Engineer: The target is a DUF7041 domain-containing protein from Bilateria.

Target sequence: MHAVALKLPEFWQEHAAVWFAQAEAQFALRGITQEDTKYYYVVAALNSSTASRVLSLLQDPPEADKYLALKQLLLETFELSEPGACAVAPYTAWFGDSKPSN

Starting minibinder: SNLSPEEQERIAKEMFDEIVDYFVKNGLSFDDFLKRGEIIPLPGGLFLWKLRIEGDFLFYYATKDDLDYLMNYVKEEFKRLQ

A model of the two together, with the target as the first chain:
């Protein structure tokens, strides 16, 4: 395990892909290669609004590739900020229906 | 290739030197540094130290021993510069 110093802006919901490009440039510059380390940096850079949107992953991260999983989920969740994105709101509006106890 | 532990320590000290310079320039003390920093415990005996300066987060991901070493280094830098 390597001790690592890093500088990042807070996650940009409206520019998720750009934020990841910038974060990955910083990871490369600082020699950060471990997936767990990248994962913890991304989690720490999320505000509460963003964290709540991906909470199921944060509460039960996969044993392997958790950075890749979080990155993909954030991109899928927020890269739809473009006006032409297909809306899935009807299905997400069912979000609380079949899960009675968290 | 991967950075050695010695290179990681040097990079960390450079970042904290810049933080100390910022605090001293703004009339802030080591106590202010401690109050503004956040330490997040992680699995496996690891810690993530986090500080916001203007529009950026500065992070230090380390074991307890490495974090304590860097915090003492910072304390001594404040003494030297104030």
């Amino acid at each position: 395990m390597h001790a690592v110093a890093l500088k990042l802006p807070e996650f940009w919901q409206e520019h998720a892909a750009v934020w990841f490009a910038q974060a990955e440039a910083q990871f490369a510059l600082r020699g950060i290669t471990q997936e767990d380390t990248k994962y913890y940096y991304v989690v720490a850079a999320l505000n509460s609004s963003t964290a709540s949107r991906v909470l199921s992953l944060l509460q039960d991260p996969p044993e392997a590739d958790k950075y890749l999983a979080l990155k993909q989920l954030l991109l899928e969740t927020f890269e739809l900020s473009e006006p032409g994105a297909c809306a899935v709101a009807p299905y997400t509006a069912w979000f609380g229906d079949s899960k009675p106890s968290n | 290739s991967n950075l050695s532990p010695e290179e990681q320590e040097r990079i960390a000290k450079e970042m904290f030197d810049e933080i100390v310079d910022y605090f001293v320039k703004n009339g802030l003390s080591f106590d202010d540094f401690l109050k503004r920093g956040e330490i997040i415990p992680l699995p496996g005996g690891l810690f993530l130290w986090k500080l916001r300066i203007e529009g950026d987060f500065l992070f230090y991901y380390a074991t307890k021993d490495d974090l304590d070493y860097l915090m003492n280094y910072v304390k001594e830098e404040f003494k030297r510069l104030q």

Analyst: The structures and the effect of every edit are inferred from computed predictions, with nothing measured.

Engineer: The first candidate is F57V. In the binder's third strand, F57 makes a backbone hydrogen bond with target L8 and rests against target E10. What happens?

Analyst: It ranks worse, so the starting design remains the parent. No reliable placement on the target emerges, which leaves no contacts to explain the drop.

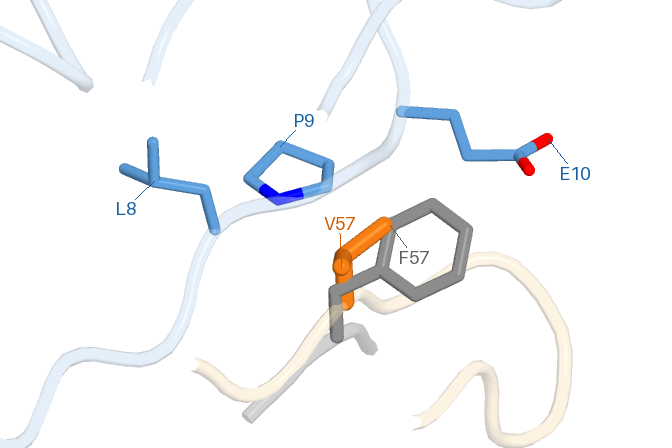
F57V beside target L8, P9 and E10, with the old side chain gray, the new one orange and target residues blue. Only one of the repeated predictions is pictured each time, with dashes for its possible hydrogen bonds; only those that persist from model to model count as bonds in the text.

Engineer: Next door, binder L58 lies against target K7. What does L58Y do?

Analyst: That candidate ranks better and becomes the parent. The tyrosine keeps the packing and adds a hydrogen bond to target K7, which also gains a salt bridge from binder E18. Tyrosine probably suits a lysine because it can meet both the carbon chain and the charged tip.

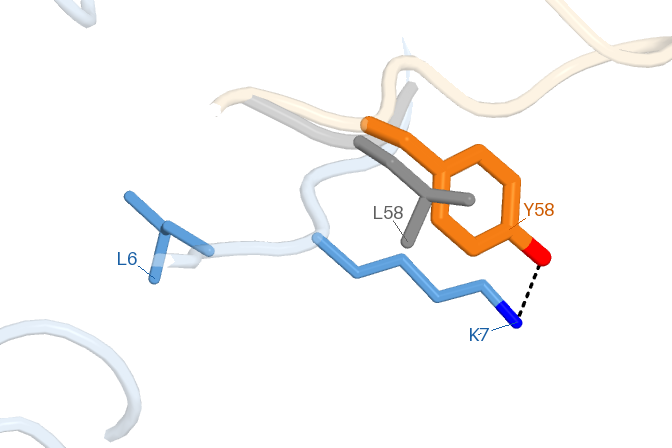
L58Y with target L6 and K7.

Engineer: And Y61I? Binder Y61 touches target M1 and T37, and its backbone pairs with target V4.

Analyst: It ranks about the same and is not kept. Isoleucine exchanges those contacts for packing on target Y40 and Y41. Elsewhere, the binder loses contact with target H2 and hydrogen bonds to the backbone of target R30 and E10, so gains and losses may cancel.

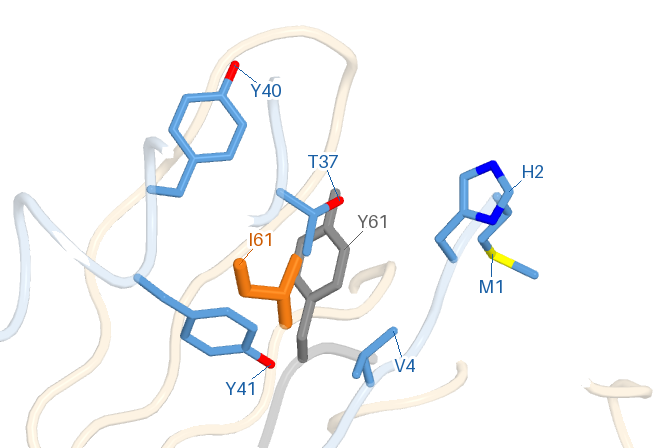
Y61I among target M1, V4, T37, Y40 and Y41.

Engineer: What about F57R with Y61V? In this parent, F57 pairs with target L8 and touches E10 and A45, while Y61 meets target M1, V4 and T37.

Analyst: This is a far poorer predicted binder, with no dependable bound arrangement. Removing both rings may cost the strand too much packing, but neither edit can be blamed separately.

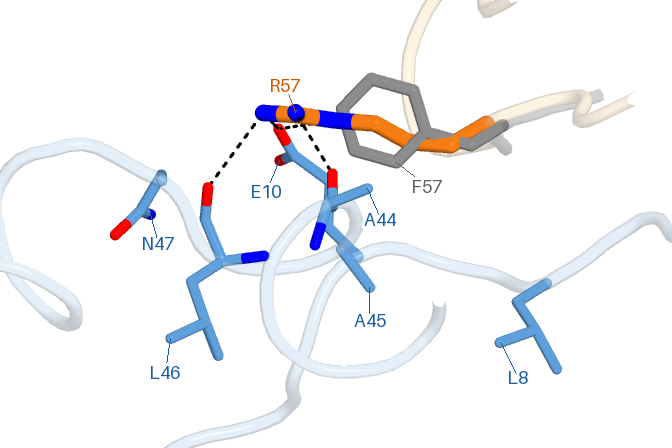
F57R near target L8, E10, A44 and A45.

Engineer: Suppose Y61V comes with F59N instead. Binder F59 bonds to the backbone of target L6 and sits among target L6, L8, Y41, A44 and A45.

Analyst: The pair ranks far worse, and where it would sit is uncertain. A polar asparagine plausibly fits that largely nonpolar patch badly, although Y61V may contribute too.

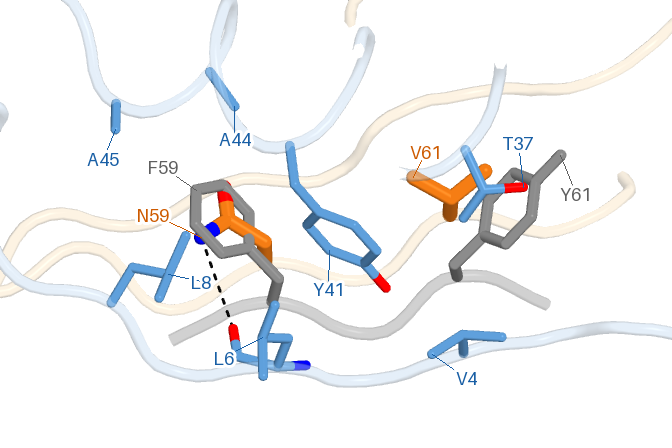
F59N and Y61V with target V4, L6, L8, T37, Y41 and A44.

Engineer: Next is F57V with F59I, replacing the binder's ring beside target E10 and A45 and its ring in the patch around target L8 and Y41. How does it fare?

Analyst: It ranks far better, and both edits pass into the parent. Both backbone bonds persist, with binder V57 against target E10 and binder I59 against target L8, Y41 and A44, though binder Q8 loses its bond to target R30. Valine and isoleucine branch near the backbone and favor strands, which may steady the pairing. Yet F57V alone ranks worse in the starting design, so its effect may depend on its neighbors, and no candidate isolates F59I.

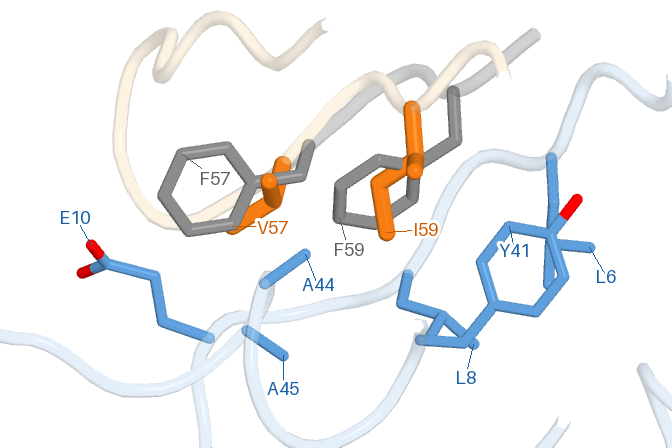
F57V and F59I facing target L6, L8, E10, Y41 and A44.

Engineer: In the binder's second strand, R52 packs and forms a salt bridge with target E10, and bonds to the backbone of target L46. What comes of R52K?

Analyst: The ranking is essentially unchanged, and the parent keeps arginine. Lysine preserves both interactions with target E10, suggesting that the lost bond to L46 matters little.

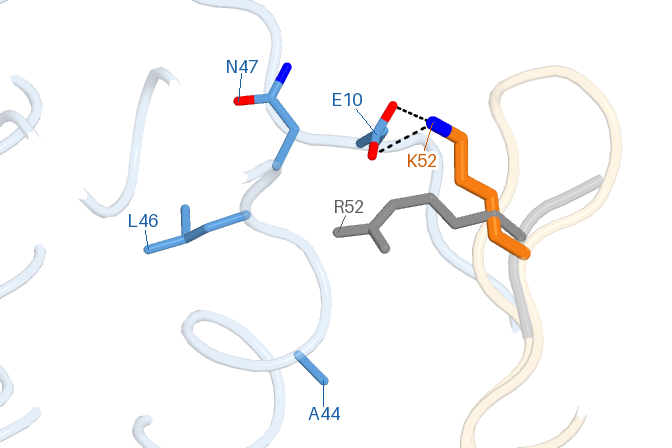
R52K near target E10, A44, L46 and N47.

Engineer: How about I59D, where the binder's isoleucine pairs with target L6 and contacts L8, Y41 and A44?

Analyst: It ranks far worse, and the complex cannot be modelled with confidence. Burying a negative charge among those mostly nonpolar side chains is the likely cost.

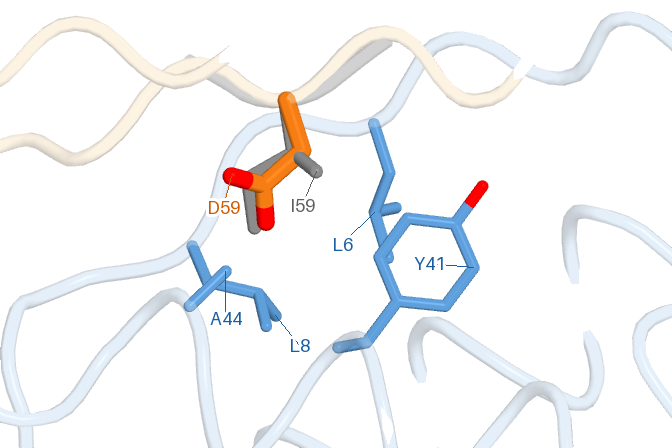
I59D laid onto the parent's pose, with target L6, L8, Y41 and A44.

Engineer: Binder Y60 lies across target A3, V4 and A5. What does Y60L give?

Analyst: A comparable predicted binder, so the parent stands. Leucine reaches only target A5. Meanwhile binder E9 and Y69 pick up target M1, and binder D66 trades packing on target A3 for a bond to the backbone of target H2, perhaps compensating.

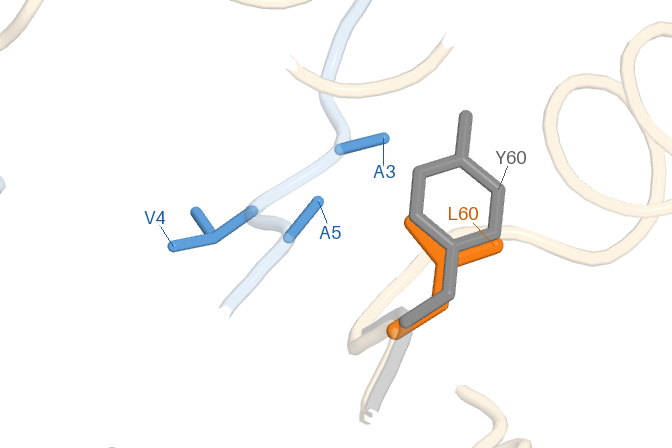
Y60L alongside target A3, V4 and A5.

Engineer: In the binder's first helix, M15 rests on target A5 and L6. What about M15Y?

Analyst: That candidate ranks far worse. Tyrosine keeps both contacts and even bonds to the backbone of target L6, while binder D66 loses target A3. The contacts hardly explain so large a fall, though a rigid ring may fit less easily than flexible methionine.

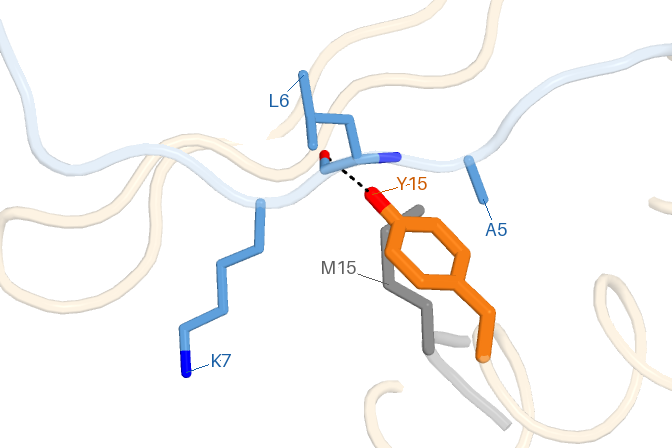
M15Y beside target A5, L6 and K7.

Engineer: Binder K50 touches target A44 and donates a hydrogen bond to its backbone. How does K50R compare?

Analyst: It ranks level with the parent and is not carried forward. Arginine makes the same contacts, so either long, positively charged donor seems to serve.

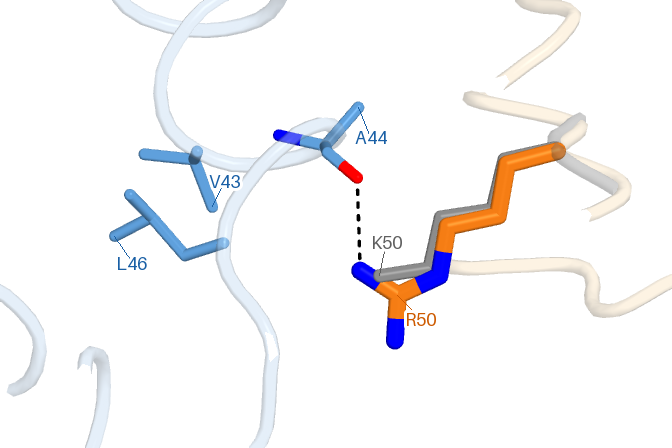
K50R with target V43, A44 and L46.

Engineer: On the same binder strand, L48 also leans on target A44. What happens with L48W?

Analyst: The result is a far poorer predicted binder. Tryptophan still meets target A44, and binder I11 gains contact with target R30, so the contacts offer no clear cause. The large ring may be hard to accommodate here.

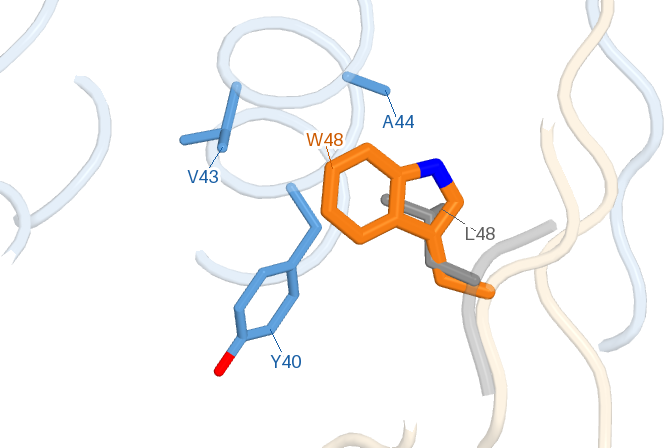
L48W near target Y40, V43 and A44.

Engineer: Now take V57L with D66H. Binder V57 pairs with target L8 and touches E10, and D66, in the binder's third helix, touches target A3.

Analyst: Together they rank far worse. All those contacts survive, and leucine adds target A45, leaving the drop unexplained. Leucine's weaker strand preference or the loss of aspartate's charge could matter, but the two cannot be separated.

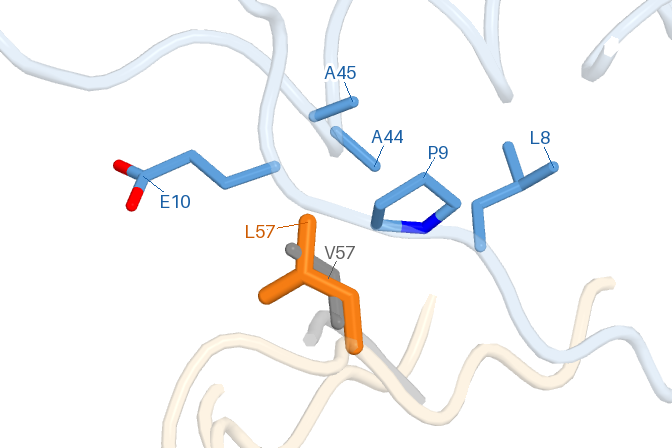
V57L beside target L8, E10, A44 and A45.

Engineer: What does I59Y do, in place of the binder's isoleucine against target L8, Y41 and A44?

Analyst: It ranks far worse. Tyrosine keeps the backbone pairing, extends the packing to target L6 and A45, and bonds to A45's backbone. The binder gains other contacts with target R30 and Y41, but its K50 and V57 stop packing on target A44 and E10. A compact side chain may let these neighbors seat better, even though it touches less itself.

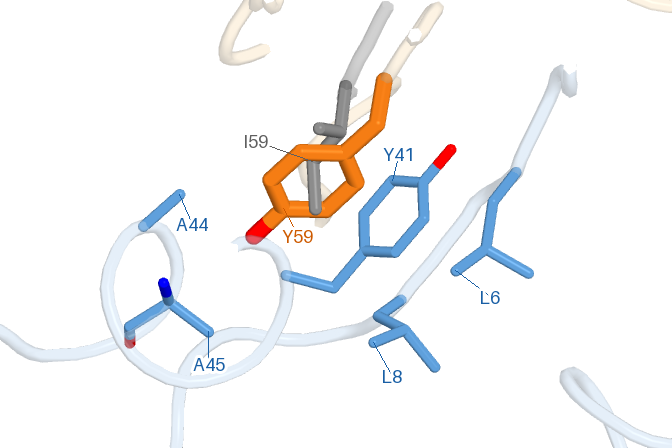
I59Y among target L6, L8, Y41, A44 and A45.

Engineer: And S1M with K50F? Binder S1 only grazes target G31, while binder K50 has its packing and hydrogen bond at target A44.

Analyst: This one is a poorer predicted binder. The methionine likewise just brushes target G31, and phenylalanine touches A44 without the bond. Binder V57 also shifts its packing from target E10 to L8. Losing the donor is a plausible cause, though S1M cannot be excluded.

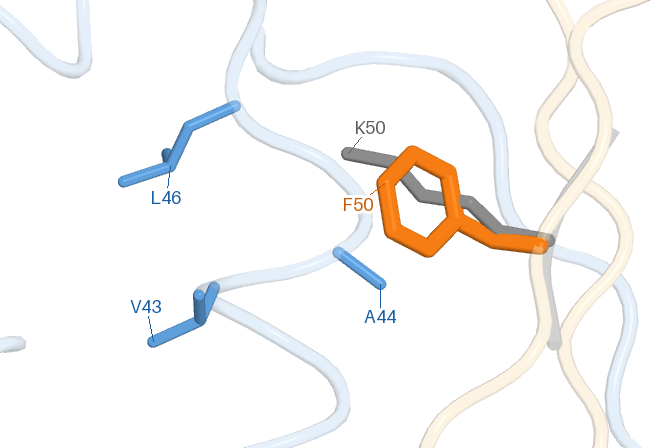
K50F next to target V43, A44 and L46.

Engineer: M15Q and E18L both alter the binder's first helix, where M15 covers target A5 and L6 and E18 forms a salt bridge with target K7. What follows?

Analyst: The candidate ranks far worse. Glutamine retains only target A5, leucine finds no lasting contact, and binder Y58 loses its hydrogen bond to target K7. Reduced nonpolar packing and fewer polar partners for that lysine could both contribute.

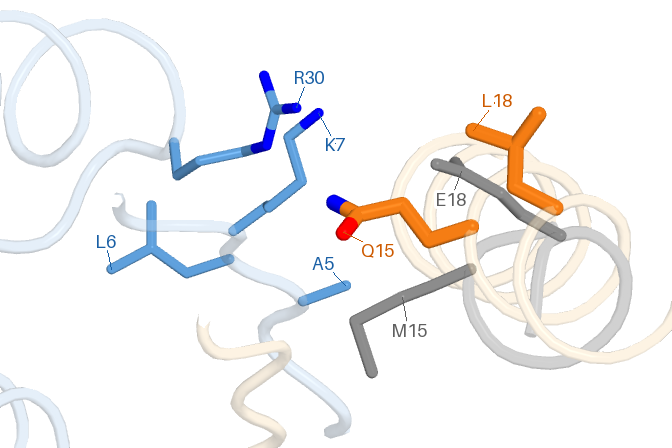
M15Q and E18L with target A5, L6, K7 and R30.

Engineer: How about R52N with D56L? Binder R52 has a salt bridge to target E10, and binder D56 has one to target K7.

Analyst: They rank about the same as the parent, which stays. Asparagine hydrogen-bonds to target E10, and leucine lies against target K7 and L8. That lysine also gains packing from binder M15 while losing its bond to binder Y58. The new contacts may make up for both salt bridges.

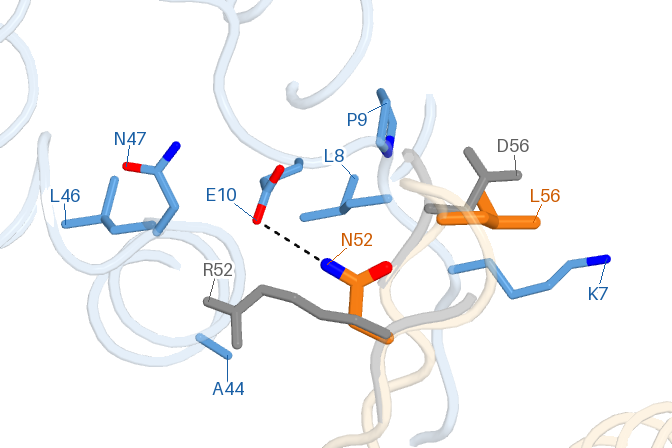
R52N and D56L near target K7, L8, E10 and L46.

Engineer: What does Y61I do on the present parent? Here binder Y61 pairs with target V4 and touches T37, Y40 and Y41.

Analyst: It ranks better and becomes the parent. Isoleucine keeps the backbone bond to target V4 and the packing on Y41. Binder S1 gains a bond to the backbone of target R30, binder I11 meets R30 too, and binder P43 meets target Y40, although binder I59 loses target L8. The same edit is neutral before V57 and I59 are present, so its benefit probably depends on the reshaped strand.

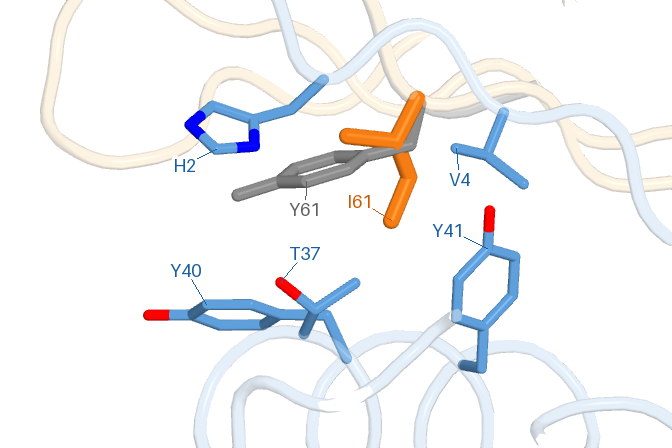
Y61I with target V4, T37, Y40 and Y41.

Engineer: What about S1A with A12V? Binder S1 now has that bond to target R30, and binder A12 scarcely reaches target A5.

Analyst: That makes a far poorer predicted binder. Valine packs against target A5, but alanine lacks the bond and only skims target G31. Binder L3 and I11 lose target R30, and binder P43 loses target Y40. The missing hydroxyl or the added bulk, or both, may shift the binder.

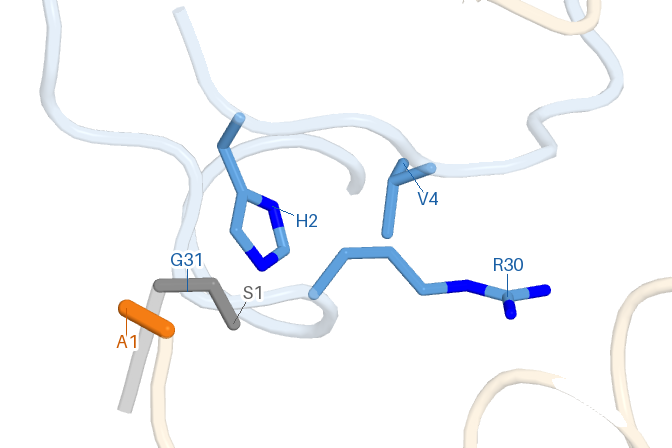
S1A near target H2, V4, R30 and G31.

Engineer: Which design is best overall?

Analyst: The one carrying F57V, L58Y, F59I and Y61I. It ranks far better than the start, and its interface is predicted with confidence.

Final sequence: SNLSPEEQERIAKEMFDEIVDYFVKNGLSFDDFLKRGEIIPLPGGLFLWKLRIEGDVYIYIATKDDLDYLMNYVKEEFKRLQ

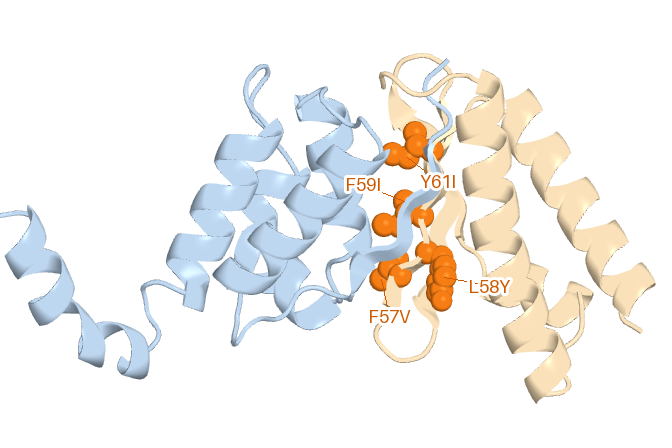
The whole final complex, with the target pale blue, the binder pale orange and side chains that differ from the start as orange spheres.

Engineer: So what does this target want from a binder?

Analyst: The predictions favor a strand whose positions 57, 59 and 61 pair with the backbone of target L8, L6 and V4. Valine, isoleucine and isoleucine do best there in combination, with the isoleucines covering target Y41 and A44. Target K7 is well served by binder Y58, with E18 as a salt-bridge partner. Around the strand, they favor flexible methionine at binder position 15, leucine at 48 and a donor such as lysine or arginine at 50, along with keeping S1 and a small A12. Binder positions 52, 56 and 60 tolerate the replacements tried.

They disfavor aspartate or tyrosine at binder position 59 and bulky rings at 15 or 48. Extra contacts alone do not make a better predicted binder, and an edit's value can change with its neighbors.